An arginine projected from a helix at the site studied here, with acidic and greasy side chains nearby. The target was an HTH-type transcriptional regulator from Roseobacter litoralis, and the binder was a 66-residue minibinder. All structures and outcomes were computational predictions, untested by experiment.

Target sequence: MICVWRARSSVFMAPPYAQDTPAMDLSDFQFLRAIDFIEDNLTRDIPLAEMARAVDVPPQRLADGFAAETGCSIDSFRAERRVGIVQQLLRSAGRDMTTGQIAPKVGFADTAALDAVFRAHLGVSVNNYRAGRLG

Starting binder, the first baseline: MTEEEYKKLKRDIRHAAKLTKESVQAILKKHGISEEKINFVIEYLQYGIHGVLSAIDVVYLVEQNQ

Predicted structure:
């Protein structure tokens, strides 16, 4: 499943939430800076306030604007990118690494945290994915 | 490679990807493809870009263990 640009369906596109939407969207430049910062720090859990300072945007505007642009939260975006790295590691040079070795290198606190997110995105545990099993 | 080189490589790829997405959008529009369908196609292109970035992340992470 792709987290970026999961905009609402055009068939049921809600009108802009002018009253419930922050008055300020992210500029193209601000959005690119946010993406660059997230990608540069992908394996670290950077607090929203720190990220907002780094890209010079208020925290609420960063969170809301990012969600409006991508259709998902910053946390979900990061999780999806981390799962992609794990998936590639398991099929390549990381094949001999234990799940416990992989988790911290990619930014997950432990094996359980990795499995929870991995299963949410791919429908199988890390161990079942290694074994080629579905479920 | 150094961490700075790795970050620059990923930024350069993201920049090139943005230009590529814009070119694909312009081509599809020129051929009369609706904005909704264009957005659908671009979502798939973005998925491919993330795959490339993840592969680069793997290369860097493996290099750091040597």
């Amino acid at each position: 499943m792709i987290c970026v640009w999961r905009a609402r369906s055009s068939v049921f596109m809600a009108p802009p939430y002018a009253q419930d939407t922050p008055a300020m969207d992210l500029s193209d430049f601000q959005f690119l800076r946010a993406i660059d910062f997230i990608e540069d720090n992908l394996t670290r859990d950077i607090p929203l306030a720190e990220m907002a300072r780094a890209v010079d945007v208020p925290p609420q505007r960063l969170a809301d604007g990012f969600a409006a642009e991508t259709g998902c939260s910053i946390d979900s975006f990061r999780a999806e990118r981390r799962v992609g790295i794990v998936q590639q590691l398991l099929r390549s040079a990381g094949r001999d690494m234990t799940t416990g070795q992989i988790a911290p290198k990619v930014g997950f606190a432990d094996t359980a945290a990795l499995d929870a997110v991995f299963r949410a995105h791919l429908g199988v545990s890390v161990n079942n994915y290694r074994a080629g099993r579905l479920g | 490679m150094t961490e700075e080189e790795y970050k620059k490589l990923k930024r350069d790829i993201r920049h090139a990807a943005k230009l590529t997405k814009e070119s694909v959008q312009a081509i599809l529009k020129k051929h009369g493809i609706s904005e909704e369908k264009i957005n659908f196609v671009i979502e798939y292109l973005q998925y491919g870009i993330h795959g490339v970035l993840s592969a680069i992340d793997v290369v860097y992470l493996v290099e750091q263990n040597q």

The first design made two swaps in the binder's fourth helix, D57R and N65K, and computationally it bound less well than the baseline. Both added positive charge, but neither binder had a reliable placement on the target, so contacts could not explain the loss.

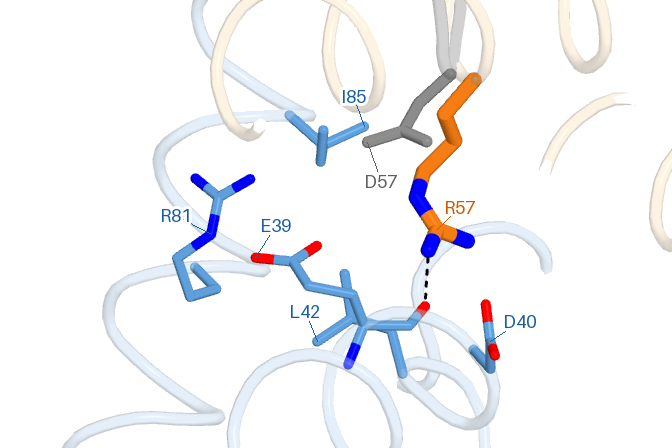
D57R near target Glu39, Asp40 and Arg81, with the old side chain gray, the new one orange and target residues blue. Here and below, any dashes link polar atoms that lie close in one sampled model; the description keeps to bonds found in a majority of the models.

With E43I in helix 3 and S54H in helix 4, the variant was predicted to bind worse than the baseline. An acid became hydrophobic and a small hydroxyl became a ring, while the placement stayed uncertain.

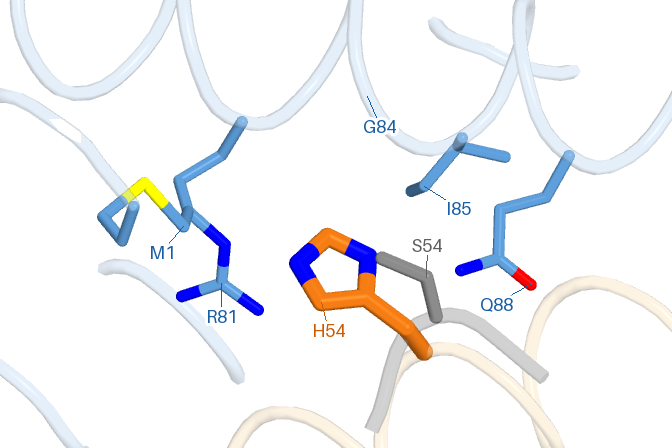
S54H near target Arg81, Gly84, Ile85 and Gln88.

For K18Y in a loop and V58F in helix 4, the predicted binding call was a loss. The two aromatic rings brought no dependable docking to interpret.

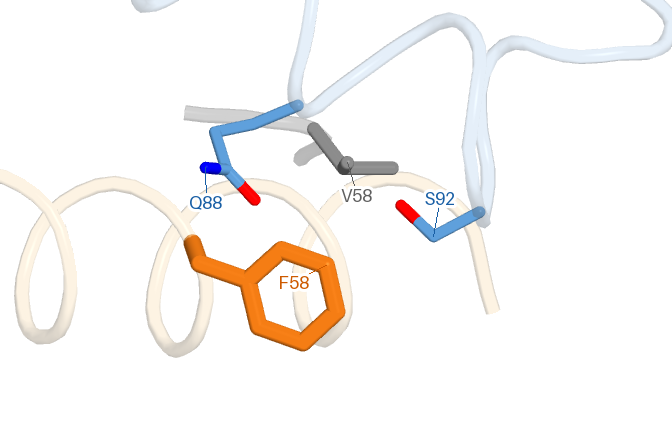
V58F near target Gln88 and Ser92, with the old binder laid onto the new pose.

Next came K7R, R11K and H50M, a predicted regression. The first two kept their positive charges in helix 1, and the third put a flexible hydrophobe in helix 4. The binding geometry remained unresolved.

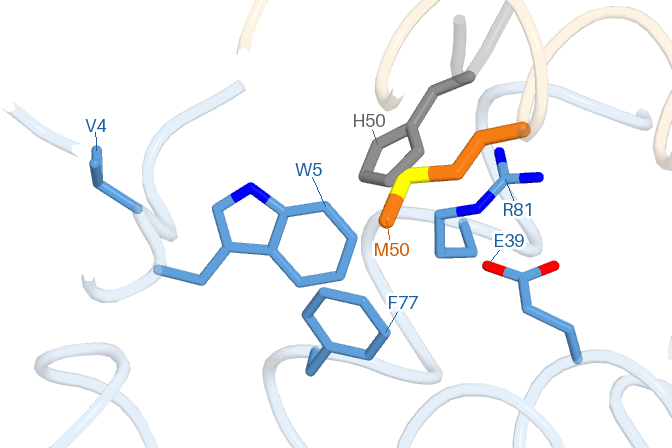
H50M near target Val4, Trp5, Phe77 and Arg81.

The binder carrying H50Q and S54D bound, computationally, about as well as the baseline. An amide and an acid in helix 4 left it just as uncertainly placed.

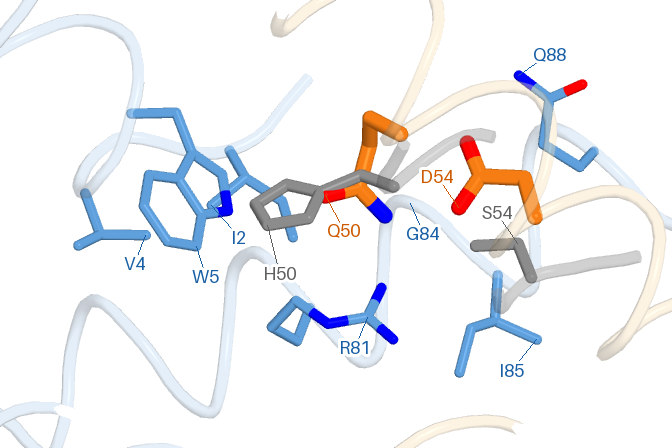
H50Q and S54D near target Val4, Trp5, Arg81 and Gln88.

The K7V and K10F variant was modelled to bind worse. Helix 1 traded two positive charges for hydrophobes, again without a trustworthy placement to show why that mattered.

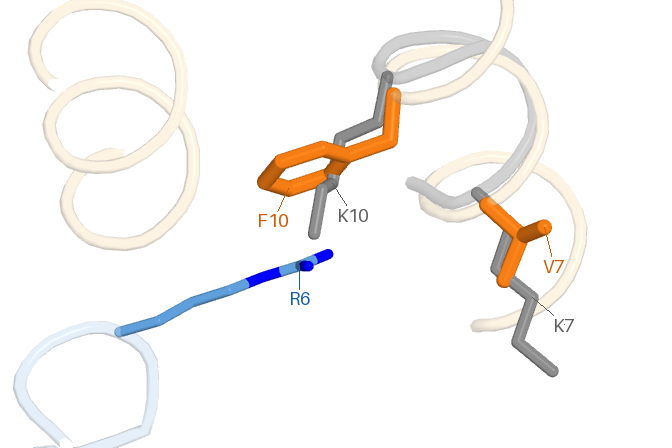
K10F and K7V with target Arg6, the old binder laid onto the new pose.

For Y47K, the computed call was a gain. The binder now took up a credible position, although its new lysine in helix 3 only grazed target Ile2. So light a contact hardly explained the result, and removing the tyrosine may have mattered more. Y47K entered the baseline.

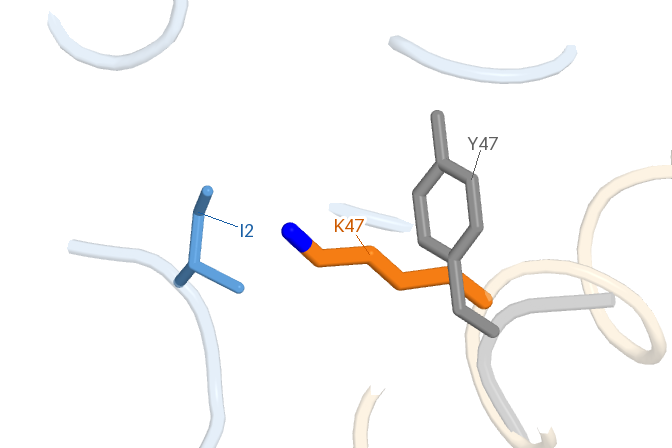
Y47K beside target Ile2.

The design with Y6L, A16S and S54N was a predicted improvement. Binder positions 6, in helix 1, and 16, in a loop, had no lasting target contact before or after. Asn54 kept the serine's hydrogen bond to target Arg81 and its contact with Ile85, and also reached Gly84. Binder His15 settled against target Leu32 and Asp36, and binder Leu61 against target Leu89, though binder Lys10 and Asp57 lost salt bridges. The longer polar side chain at 54 plausibly helped, but no swap was isolated. All three were kept.

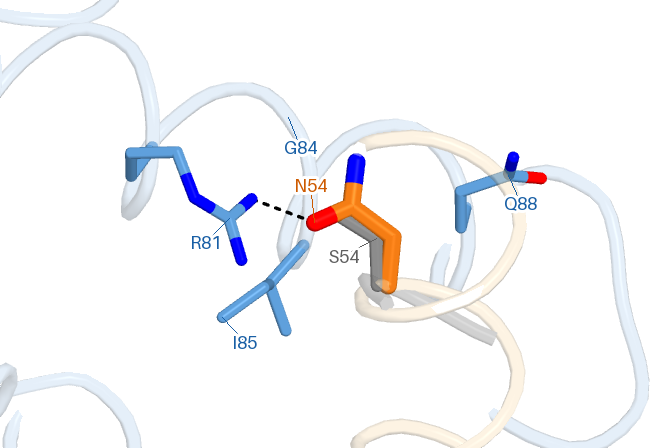
S54N among target Arg81, Gly84, Ile85 and Gln88.

Computationally, the binder with V59I and V62I, both in helix 4, bound far better than the baseline. Position 59 stayed out of steady contact. Val62 had met only target Ala93, whereas Ile62 also covered Leu89 and Gly94, suggesting that the extra carbon filled out a hydrophobic patch. The binder moved as well, bringing its Arg14 against target Asp36 and its Phe40 against target Ser92. Both swaps were carried forward.

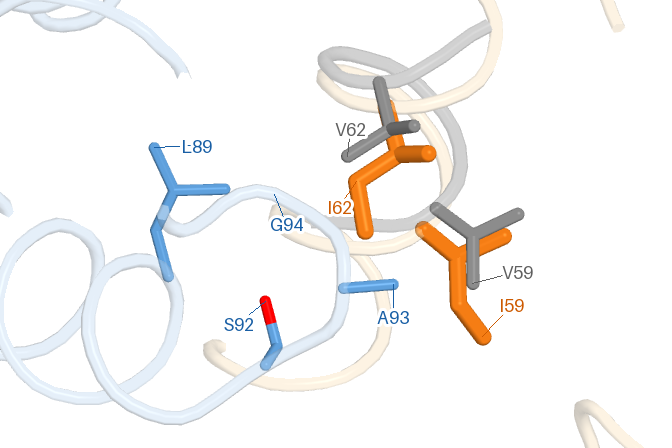
V62I and V59I with target Leu89, Ser92, Ala93 and Gly94.

The R14Y and F40L variant was predicted to bind much worse. In helix 1, Arg14 had formed salt bridges with target Asp36 and Asp40 and lain against Trp5 and Glu39. Tyrosine touched Ile35 and hydrogen-bonded to Glu39, but offered the acids no charge. In helix 3, Leu40 lost the phenylalanine's contact with target Ser92. Either loss could have contributed.

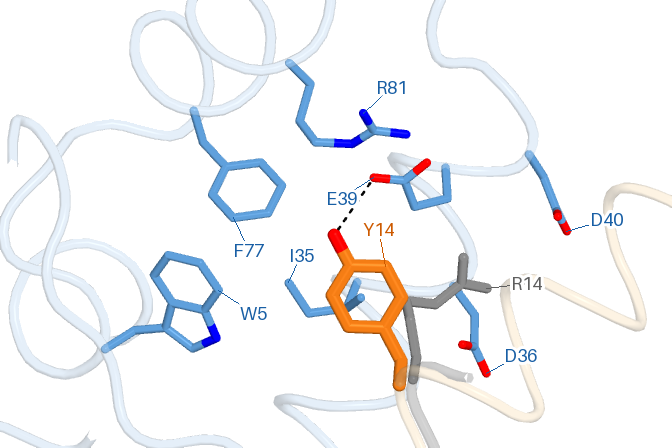
R14Y among target Trp5, Ile35, Asp36, Glu39 and Asp40.

For D57N and I62A, the predicted call was a large loss. Neutral Asn57 stayed against target Ile85 but gave up the salt bridge to Arg81. Ala62 merely brushed target Ala93, leaving Leu89 and Gly94. The binder shifted and its Phe40 and Tyr44 lost contacts, consistent with a loosened hold on this side of the site.

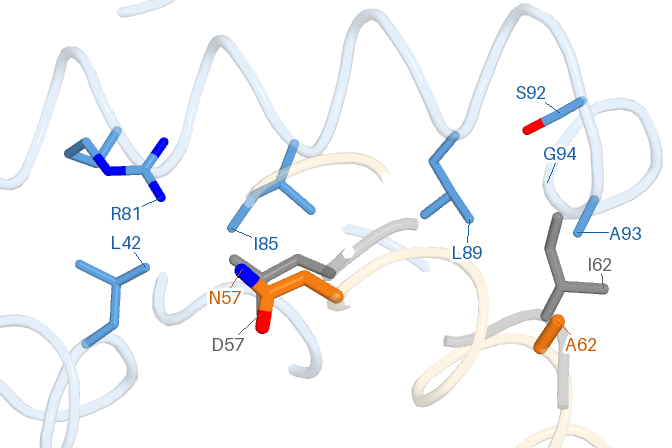
I62A and D57N with target Arg81, Ile85, Leu89 and Ala93.

Three adjacent swaps in helix 4, I49Q, H50F and G51H, gave essentially no predicted change. Gln49 left target Arg6 and only skimmed Trp5. Phe50 kept the histidine's contacts with target Phe77 and Arg81, exchanging Val4 for Trp5. His51 retained the backbone hydrogen bond to target Gln88 and also leaned on that residue. Binder Asp57 lost its salt bridge, so that pairing seemed dispensable here, unless gains offset it. The baseline stayed.

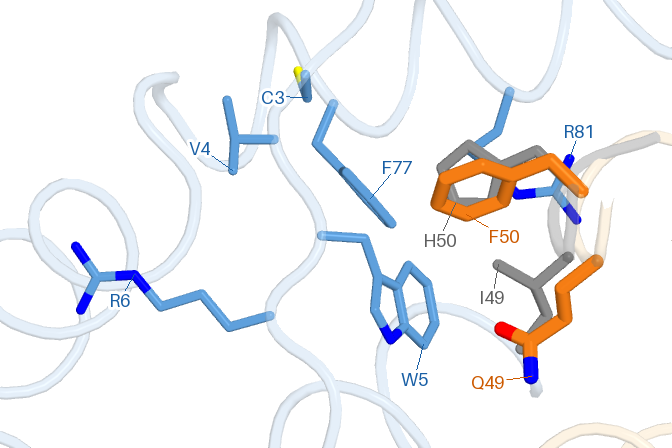
H50F and I49Q near target Trp5, Arg6, Phe77 and Arg81.

The binder carrying S16Y, A55L and D57Y was computed to bind far less well. Tyr16 lost the loop's backbone hydrogen bond to target Arg6. In helix 4, Leu55 pressed more fully on target Gln88, while binder Gly51 lost its hydrogen bond to that residue. Tyr57 kept target Ile85 but traded the Arg81 salt bridge for a hydrogen bond to the Lys105 backbone. The added bulk may have disturbed a close polar fit.

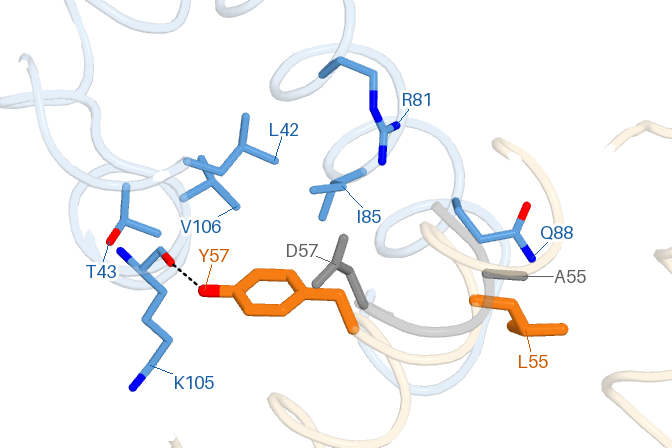
D57Y and A55L near target Arg81, Ile85, Gln88 and Lys105.

With R11Y, I13V and D57L, predicted binding was much worse. In helix 1, Tyr11 lost the arginine's contact with target Asp36 and salt bridge to Asp40, and Val13 lost a faint touch on target Arg6. Leu57 met target Thr43 and Ile85 but could not pair with Arg81. Binder Lys10 picked up target Asp40, apparently too little to replace the lost charge pairs.

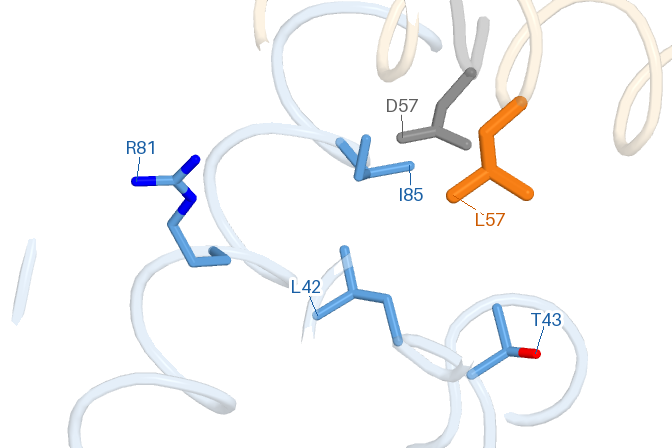
D57L near target Thr43, Arg81 and Ile85.

For K21E, I49L and I62V, the modelled call was a large loss. Glu21 in helix 2 gained a contact with target Ala7, Leu49 lost target Arg6, and Val62 reached only target Ala93. As in the design with Ala62, the binder shifted and its Phe40 and Tyr44 came away. That repetition pointed to side-chain length at 62, though it was never varied alone.

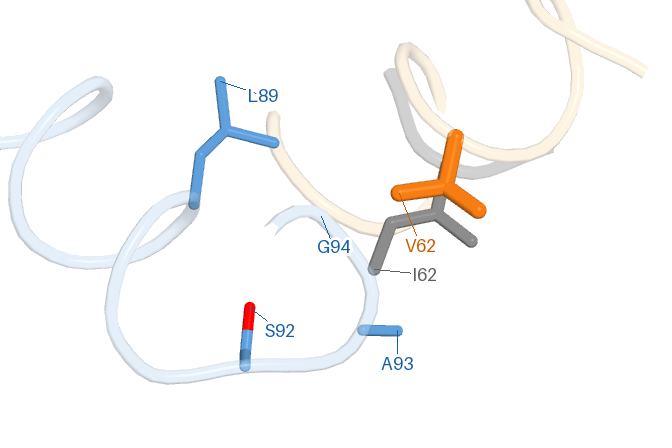
I62V beside target Leu89, Ser92, Ala93 and Gly94.

N54D was a large predicted regression. Asn54 had hydrogen-bonded to target Arg81 and Gln88. Aspartate made a salt bridge to Arg81 and stayed on Gly84 and Ile85, but let go of Gln88. The binder shifted, losing contacts between its Arg14 and target Asp36 and its Phe40 and target Ser92. An amide can both donate and accept hydrogen bonds, which probably suited this spot better than a charge. The earlier Asp54 design had shown no penalty, but it carried another swap and was never reliably docked.

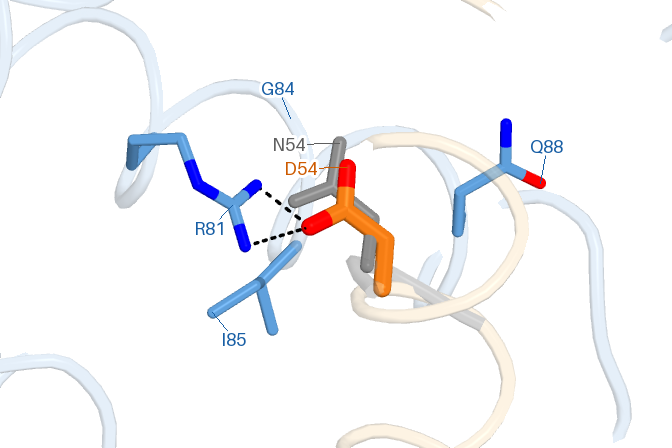
N54D among target Arg81, Gly84, Ile85 and Gln88.

The best design overall carried Y6L, A16S, Y47K, S54N, V59I and V62I. It was predicted to bind far better than the start, with a confidently modelled interface.

Final binder: MTEEELKKLKRDIRHSAKLTKESVQAILKKHGISEEKINFVIEYLQKGIHGVLNAIDVIYLIEQNQ

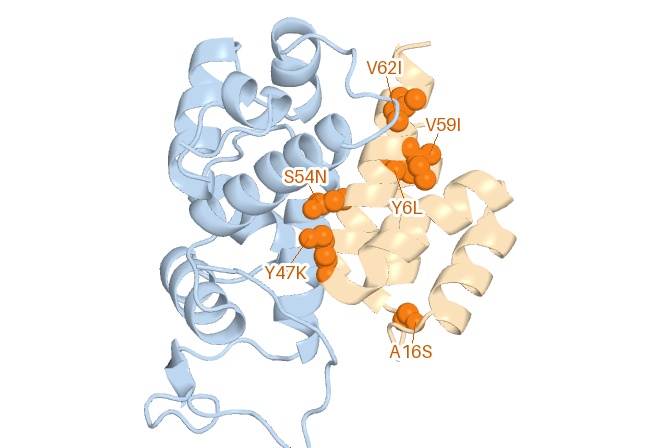
The final complex, with the target pale blue, the binder pale orange and side chains that differ from the start as orange spheres.

For this target, the predictions favored positive and polar side chains on the binder's first helix, with Arg11 and Arg14 pairing with the acidic patch at target Asp36 and Asp40, and His15 hydrogen-bonding to Asp36. On helix 4, they favored a neutral amide at 54 linking target Arg81 and Gln88, and a hydrophobe with isoleucine's reach at 62 covering target Leu89, Ala93 and Gly94. Aspartate at 57, facing target Arg81, was the safer choice, as every design replacing it fared worse, always alongside other swaps. Binder Phe40 and Tyr44 added contacts with target Ser92 and Gln88, lysine was preferred to tyrosine at 47, and a ring at 50, histidine or phenylalanine, fitted against target Phe77 and Arg81.

The clearest thing to avoid was aspartate at 54, despite its salt bridge. Designs that shortened residue 62, replaced either helix 1 arginine with tyrosine, or added bulk at 57 also fared much worse in the predictions, though those swaps shared the blame with others.